# Tuning a minibinder against a thioredoxin family protein

The binder covers a surface made mostly of loops and a stretch of helix on a thioredoxin family protein from Pirellulaceae. This patch offers two tryptophans, a cluster of acidic side chains and exposed backbone available for hydrogen bonding.

Target sequence: MMTLDRELSGDRLSIVHFWATWNNVDKLMDVELHALRPDFYDVVNFLSMDTDDSDAWDFIQSCQVLNLPALGFFKGQSHLDTLIGLGERHVLAQAIRQWIKAAGGEPDDAREPPS

Starting minibinder, 89 residues: PSEEEIKRVIKEGRKELKEVVKELREKFAKKYGVSPDDPEVIEYMEELEEAGKGAIEISAYHPNINWQYLVRQGYNGFLEIYKERKRNQ

In silico complex, binder last:
Amino acid sequence: MMTLDRELSGDRLSIVHFWATWNNVDKLMDVELHALRPDFYDVVNFLSMDTDDSDAWDFIQSCQVLNLPALGFFKGQSHLDTLIGLGERHVLAQAIRQWIKAAGGEPDDAREPPS
Amino acid sequence: PSEEEIKRVIKEGRKELKEVVKELREKFAKKYGVSPDDPEVIEYMEELEEAGKGAIEISAYHPNINWQYLVRQGYNGFLEIYKERKRNQ
């Protein structure tokens, strides 16, 4: 299992899929993320975290992962947003593009998530 | 949803909850080398089940709420507390 601290230490946007083996909807989210990865892999870190890992409990709580499936967005170790629920592929792609722009942006970028 | 559908969802959820709690009790006992019948284990699992019943009732009115996730996160929080106690002994 990848250590999340090491993976979140860069300056790139990271997307963390919070999942559990007993939650079948996470398999659908995996399909969506696999389909999206080729478009973004060179600018976005695609990561995952098993929410049944008790060692990650404090981290998961700090990211407000209130339901599964969920996607956490990070710049380095800074939590930007968490999207709850299975989204349509094009909605996920647009969220990724908007956060890529915001995370790489200049001082006029607000820390508020795109809406 | 009708009152009858809500009662059905709660009844089915409580049956699933018992299986989840049984799974978690055995998992905890195996992980820490204790009996699943240890009184402390039983007490923790009873508290978890009562919280799960509440989550199921809420989920019957709010289908986007995943009661099983909430129960399993409660278990993970409990594991962190238990692990800290053992480290400090």

The binder meets this surface mainly through helix 3 and the loop before it. Every structure and outcome here reflects a computed view of the interface, not a lab measurement. Each mutant is compared with the reference, the best design so far.

## 1. L70S and N76Q

The L70S/N76Q variant shows poorer predicted binding. On binder helix 3, L70 grazes target L66, while N76 hydrogen-bonds to the backbone of target T51 and rests against S54 and W57. The mutant cannot be placed reliably. Glutamine may be too long for that hydrogen bond, but either mutation could be responsible.

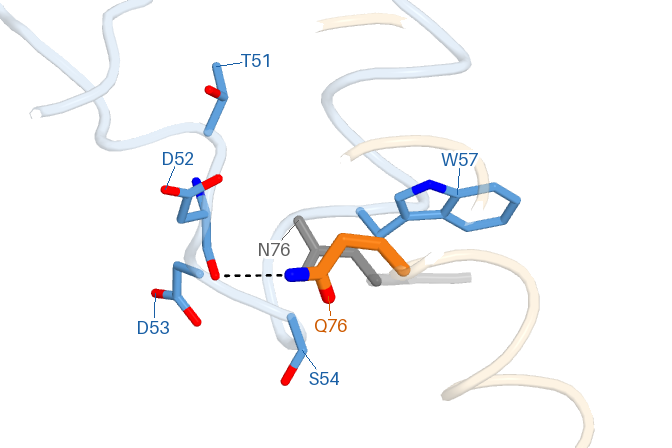
N76Q near target T51, D52, S54 and W57, with the old side chain gray, the new one orange and target residues blue. Dashes in these pictures mark polar contacts in a single prediction; some don't hold up in repeat predictions, and the text doesn't count them.

## 2. Q73H

Introduced into the binder, Q73H gives a predicted affinity that is severely compromised. Q73, on helix 3, hydrogen-bonds to the backbone of target T51, and its own backbone bonds to target W57. No dependable binding mode emerges with histidine, whose rigid ring probably cannot reproduce the reach of glutamine's amide.

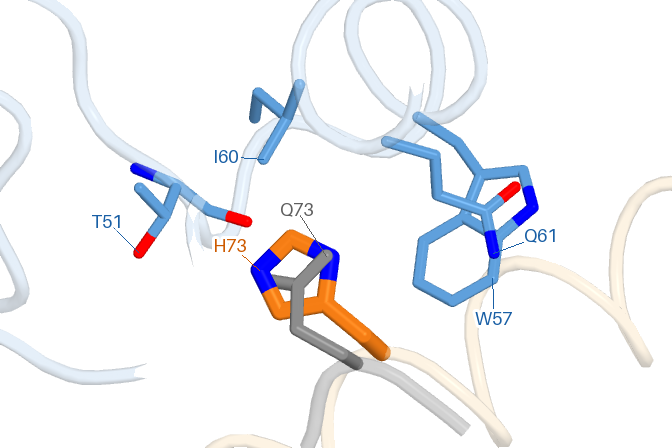
Q73H beside target T51, W57, I60 and Q61.

## 3. R72W and K83Y

The R72W/K83Y change badly hurts predicted binding. On helix 3, R72 lies against target W22 and K83 forms a salt bridge with target D55. The mutant's placement is uncertain, but losing two positive charges beside an acidic patch is a plausible cost.

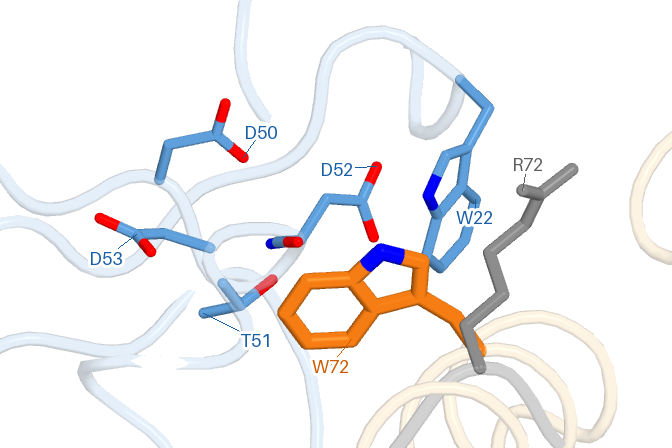
R72W, overlaid on the reference pose, near target W22, T51 and D52.

## 4. Q73Y

The Q73Y variant shows much poorer predicted binding. Tyrosine removes the amide that bonds to the backbone of target T51, and the complex is left poorly defined. As with histidine, a ring seems ill suited to a site occupied by a slender polar side chain.

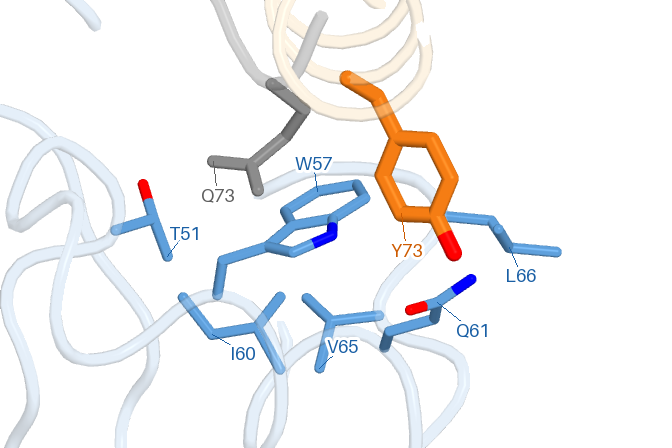
Q73Y among target T51, W57, I60 and Q61.

## 5. K27N

Introduced into the binder, K27N lowers the expected affinity. K27 sits on helix 1 and only brushes target D52. The mutant has no trustworthy placement, and so slight a contact does not explain the loss, though longer-range attraction to the acidic patch may matter.

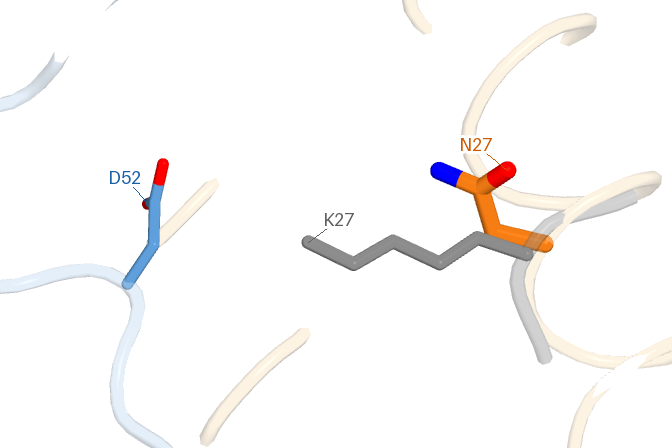
K27N near target D52.

## 6. K27S

The K27S change greatly hurts predicted binding. Again the marginal contact with target D52 explains little, and the new contacts are uncertain. Both replacements remove a positive charge, and both favor helices less than lysine does, so either effect could contribute.

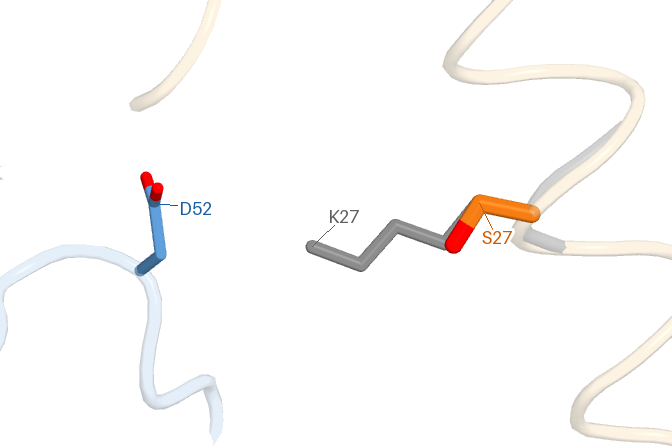
K27S, overlaid on the reference pose, near target D52.

## 7. Y69N

The Y69N variant shows far poorer predicted binding. Y69, on helix 3, nestles among target W22, T51, V65, L66, N67 and L68 and hydrogen-bonds to the V65 backbone. Asparagine yields no convincing complex, probably because it is too small and polar to fill this pocket.

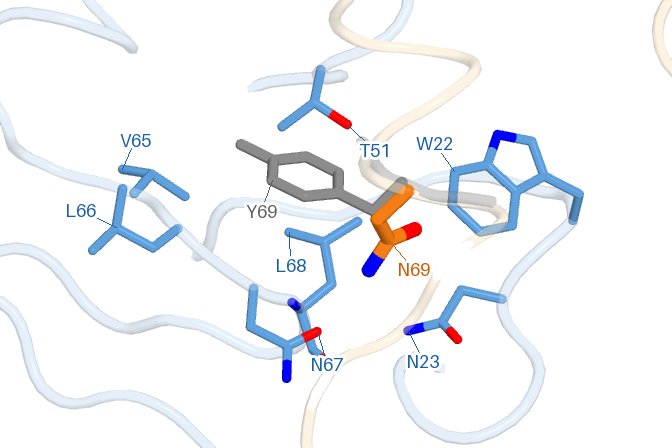
Y69N, overlaid on the reference pose, among target W22, T51 and V65 to L68.

## 8. G77Y and E80K

Introduced together, G77Y and E80K give a predicted affinity that is greatly improved. On helix 3, G77 hardly reached target W57, while E80 leaned on that ring with its negative charge close to target D55. Now Y77 lies against W57 and K80 forms a salt bridge with target D58. Elsewhere, binder N66 settles against target N67, and binder N76 trades its contact with target W57 for a hydrogen bond to D52.

Covering the tryptophan and turning repulsion into attraction both make chemical sense, though their contributions cannot be separated. This mutant replaces the starting design as the reference.

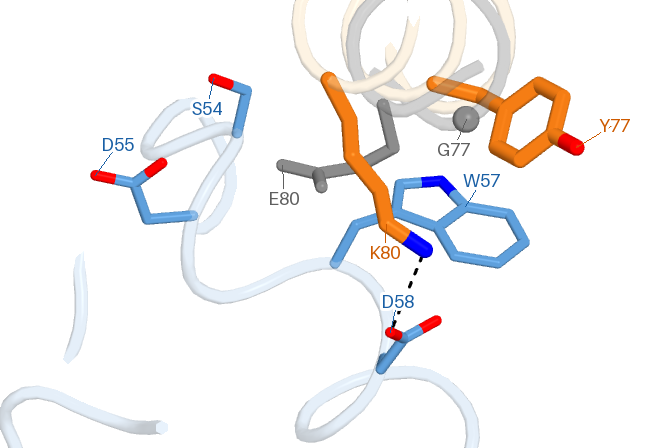
G77Y and E80K beside target S54, D55, W57 and D58.

## 9. Y77W and K80E

The Y77W/K80E change sharply hurts predicted binding. It enlarges the ring facing target W57 and gives up the salt bridge to target D58, leaving the binder's position unresolved. Returning an acid to this acidic patch is a likely penalty, although tryptophan may also fit poorly.

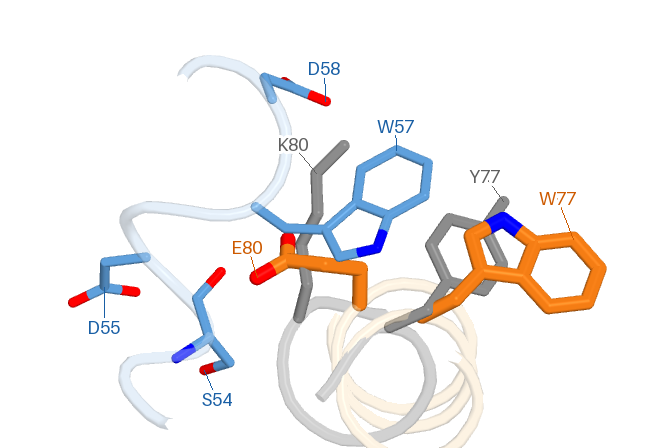
Y77W and K80E beside target S54, D55, W57 and D58.

## 10. Q73W and L79M

The Q73W/L79M variant shows much poorer predicted binding. In this reference, binder Q73 hydrogen-bonds with target T51, W57 and Q61, and L79, farther along helix 3, touches target S54. The mutant finds no reliable fit. Another ring at position 73 is the likelier cause, but L79M is not tested alone.

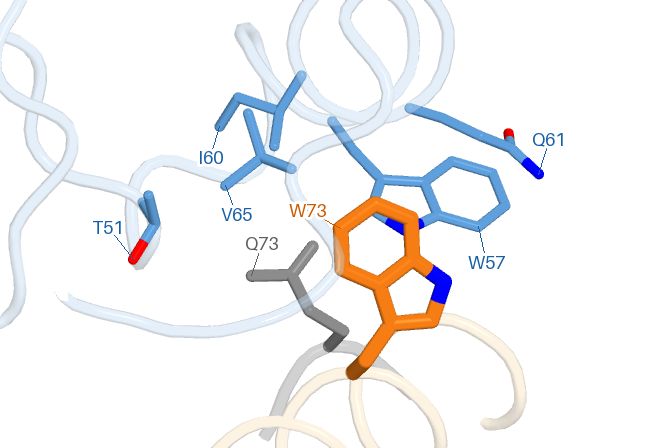
Q73W among target T51, W57, I60 and Q61.

## 11. N66S

Introduced into the binder, N66S improves the predicted affinity. N66, in the loop before helix 3, touched and hydrogen-bonded to target N67. Serine still touches N67, and its backbone now bonds to the backbone of target L66. Binder I65 also comes against L66, while binder Q68 draws away from target W22.

The smaller side chain may let the two loops approach more closely. N66S is carried into the reference.

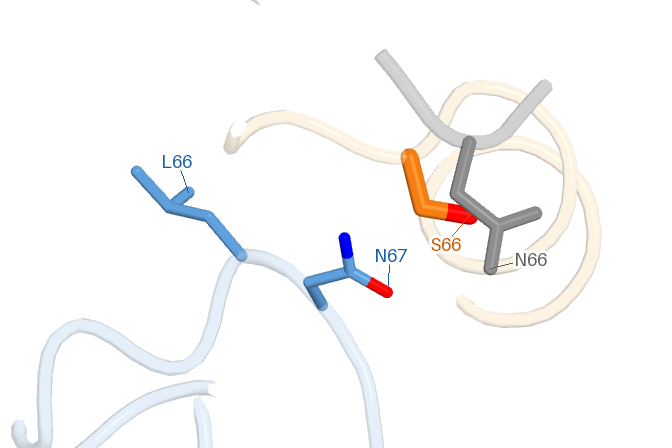
N66S next to target L66 and N67.

## 12. Y69M and N76Q

The Y69M/N76Q change severely hurts predicted binding. It removes the ring from the pocket by target W22 and V65, and lengthens the side chain that bonds to target D52 and the T51 backbone. The resulting contacts are uncertain. Flexible methionine may be a poor substitute for a flat ring, but N76Q could share the blame.

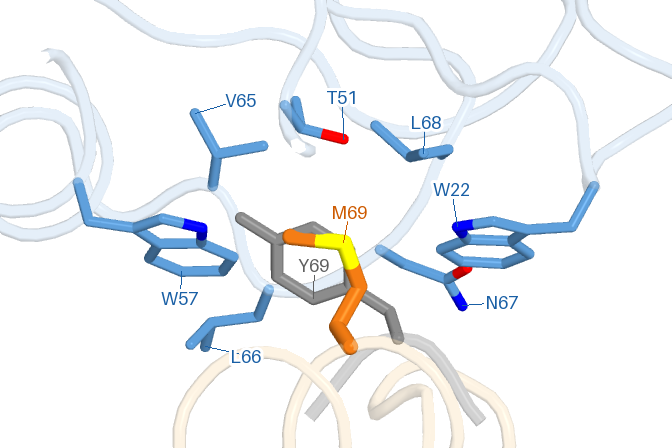
Y69M among target W22, T51 and V65 to L68.

## 13. Q73F

The Q73F variant shows far poorer predicted binding. In this reference, binder Q73 bonds only through its backbone to target W57, and phenylalanine gives no well-defined complex. Since any residue could supply that backbone group, the bulk or shape of the ring may be the problem.

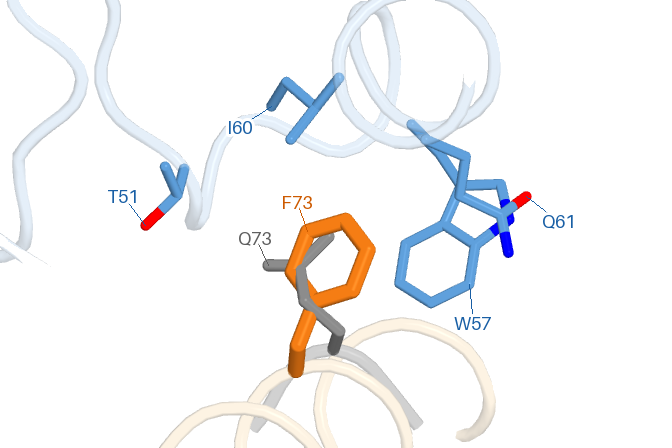
Q73F beside target T51, W57, I60 and Q61.

## 14. L70W

Introduced into the binder, L70W gives a predicted affinity that is compromised. Leucine only skimmed target L66, whereas tryptophan presses against it and hydrogen-bonds to its backbone. However, binder I65 loses its contact with L66, and binder S66 loses its backbone bond there. The new contacts appear to displace more valuable ones, so L70 stays.

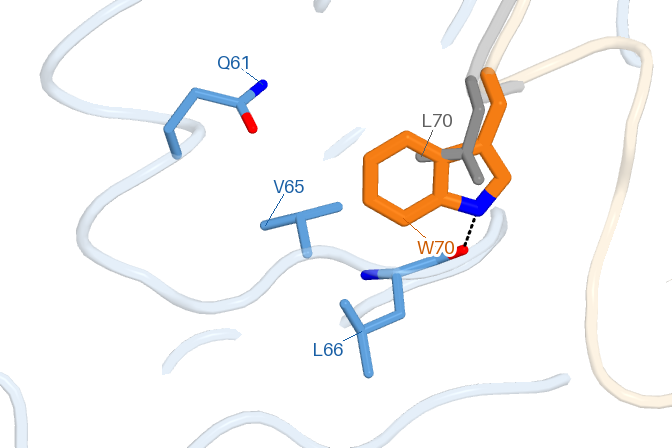
L70W near target Q61, V65 and L66.

## 15. Q68F

The Q68F change helps predicted binding. Q68, early in helix 3, made little contact with target W22, but phenylalanine rests against it. Binder R72 also gains a salt bridge with target D52. An aromatic ring probably covers the tryptophan's nonpolar surface better than an amide can, and Q68F joins the reference.

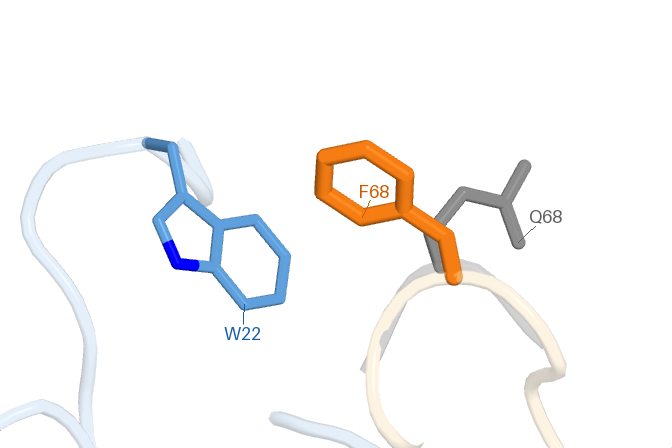
Q68F beside target W22.

## 16. Y69F

The Y69F variant shows essentially unchanged predicted binding. Phenylalanine keeps the packing against target W22, T51 and V65 to L68 but lacks the hydrogen bond to the V65 backbone. This suggests that the ring matters more than the hydroxyl. The reference keeps Y69.

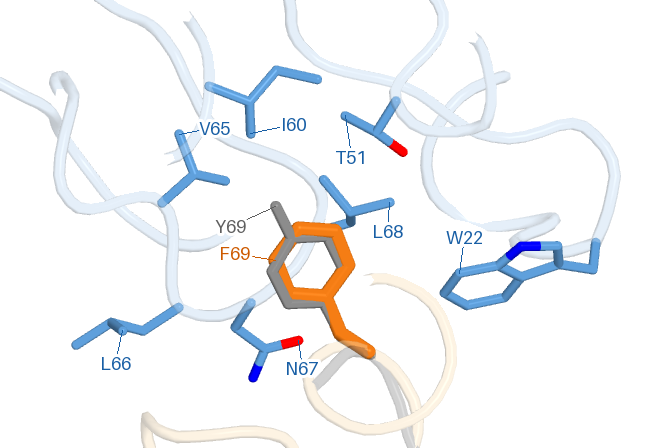
Y69F among target W22, T51 and V65 to L68.

## The final design

The best design is mutant 15, which carries N66S, Q68F, G77Y and E80K. It is predicted to bind far better than the starting design, and its interface is modelled with confidence.

Final sequence: PSEEEIKRVIKEGRKELKEVVKELREKFAKKYGVSPDDPEVIEYMEELEEAGKGAIEISAYHPNISWFYLVRQGYNYFLKIYKERKRNQ

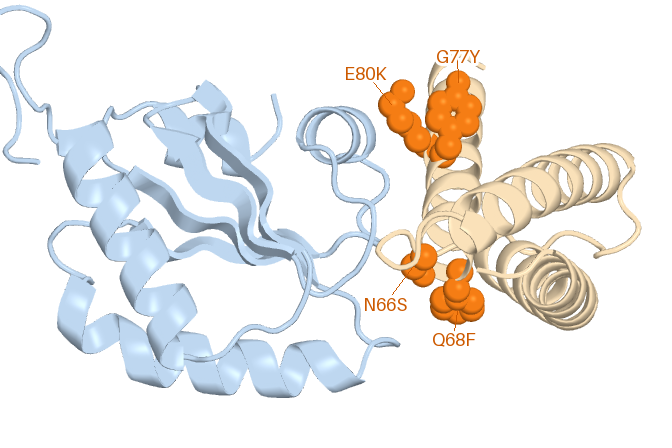
The final complex, with the target pale blue, the binder pale orange and side chains that differ from the start as orange spheres.

## What this target wants from a binder

The predictions favor aromatic side chains at three binder positions: tyrosine or phenylalanine in the pocket at 69, phenylalanine at 68 against target W22, and tyrosine at 77 against target W57, although the gain with Y77 is shared with K80. They also favor positive charge facing the acidic patch, where binder R72, K80 and K83 pair with target D52, D58 and D55, respectively.

Exposed target backbone appears best matched by modest polar residues, with binder Q73 and N76 at target T51 and binder S66 at target L66. The predictions argue against rings at binder position 73, a small polar residue at 69, tryptophan at 70 and the loss of K27. Glutamine at 76 and an acid at 80 also look unfavorable, though that evidence comes only from paired mutations.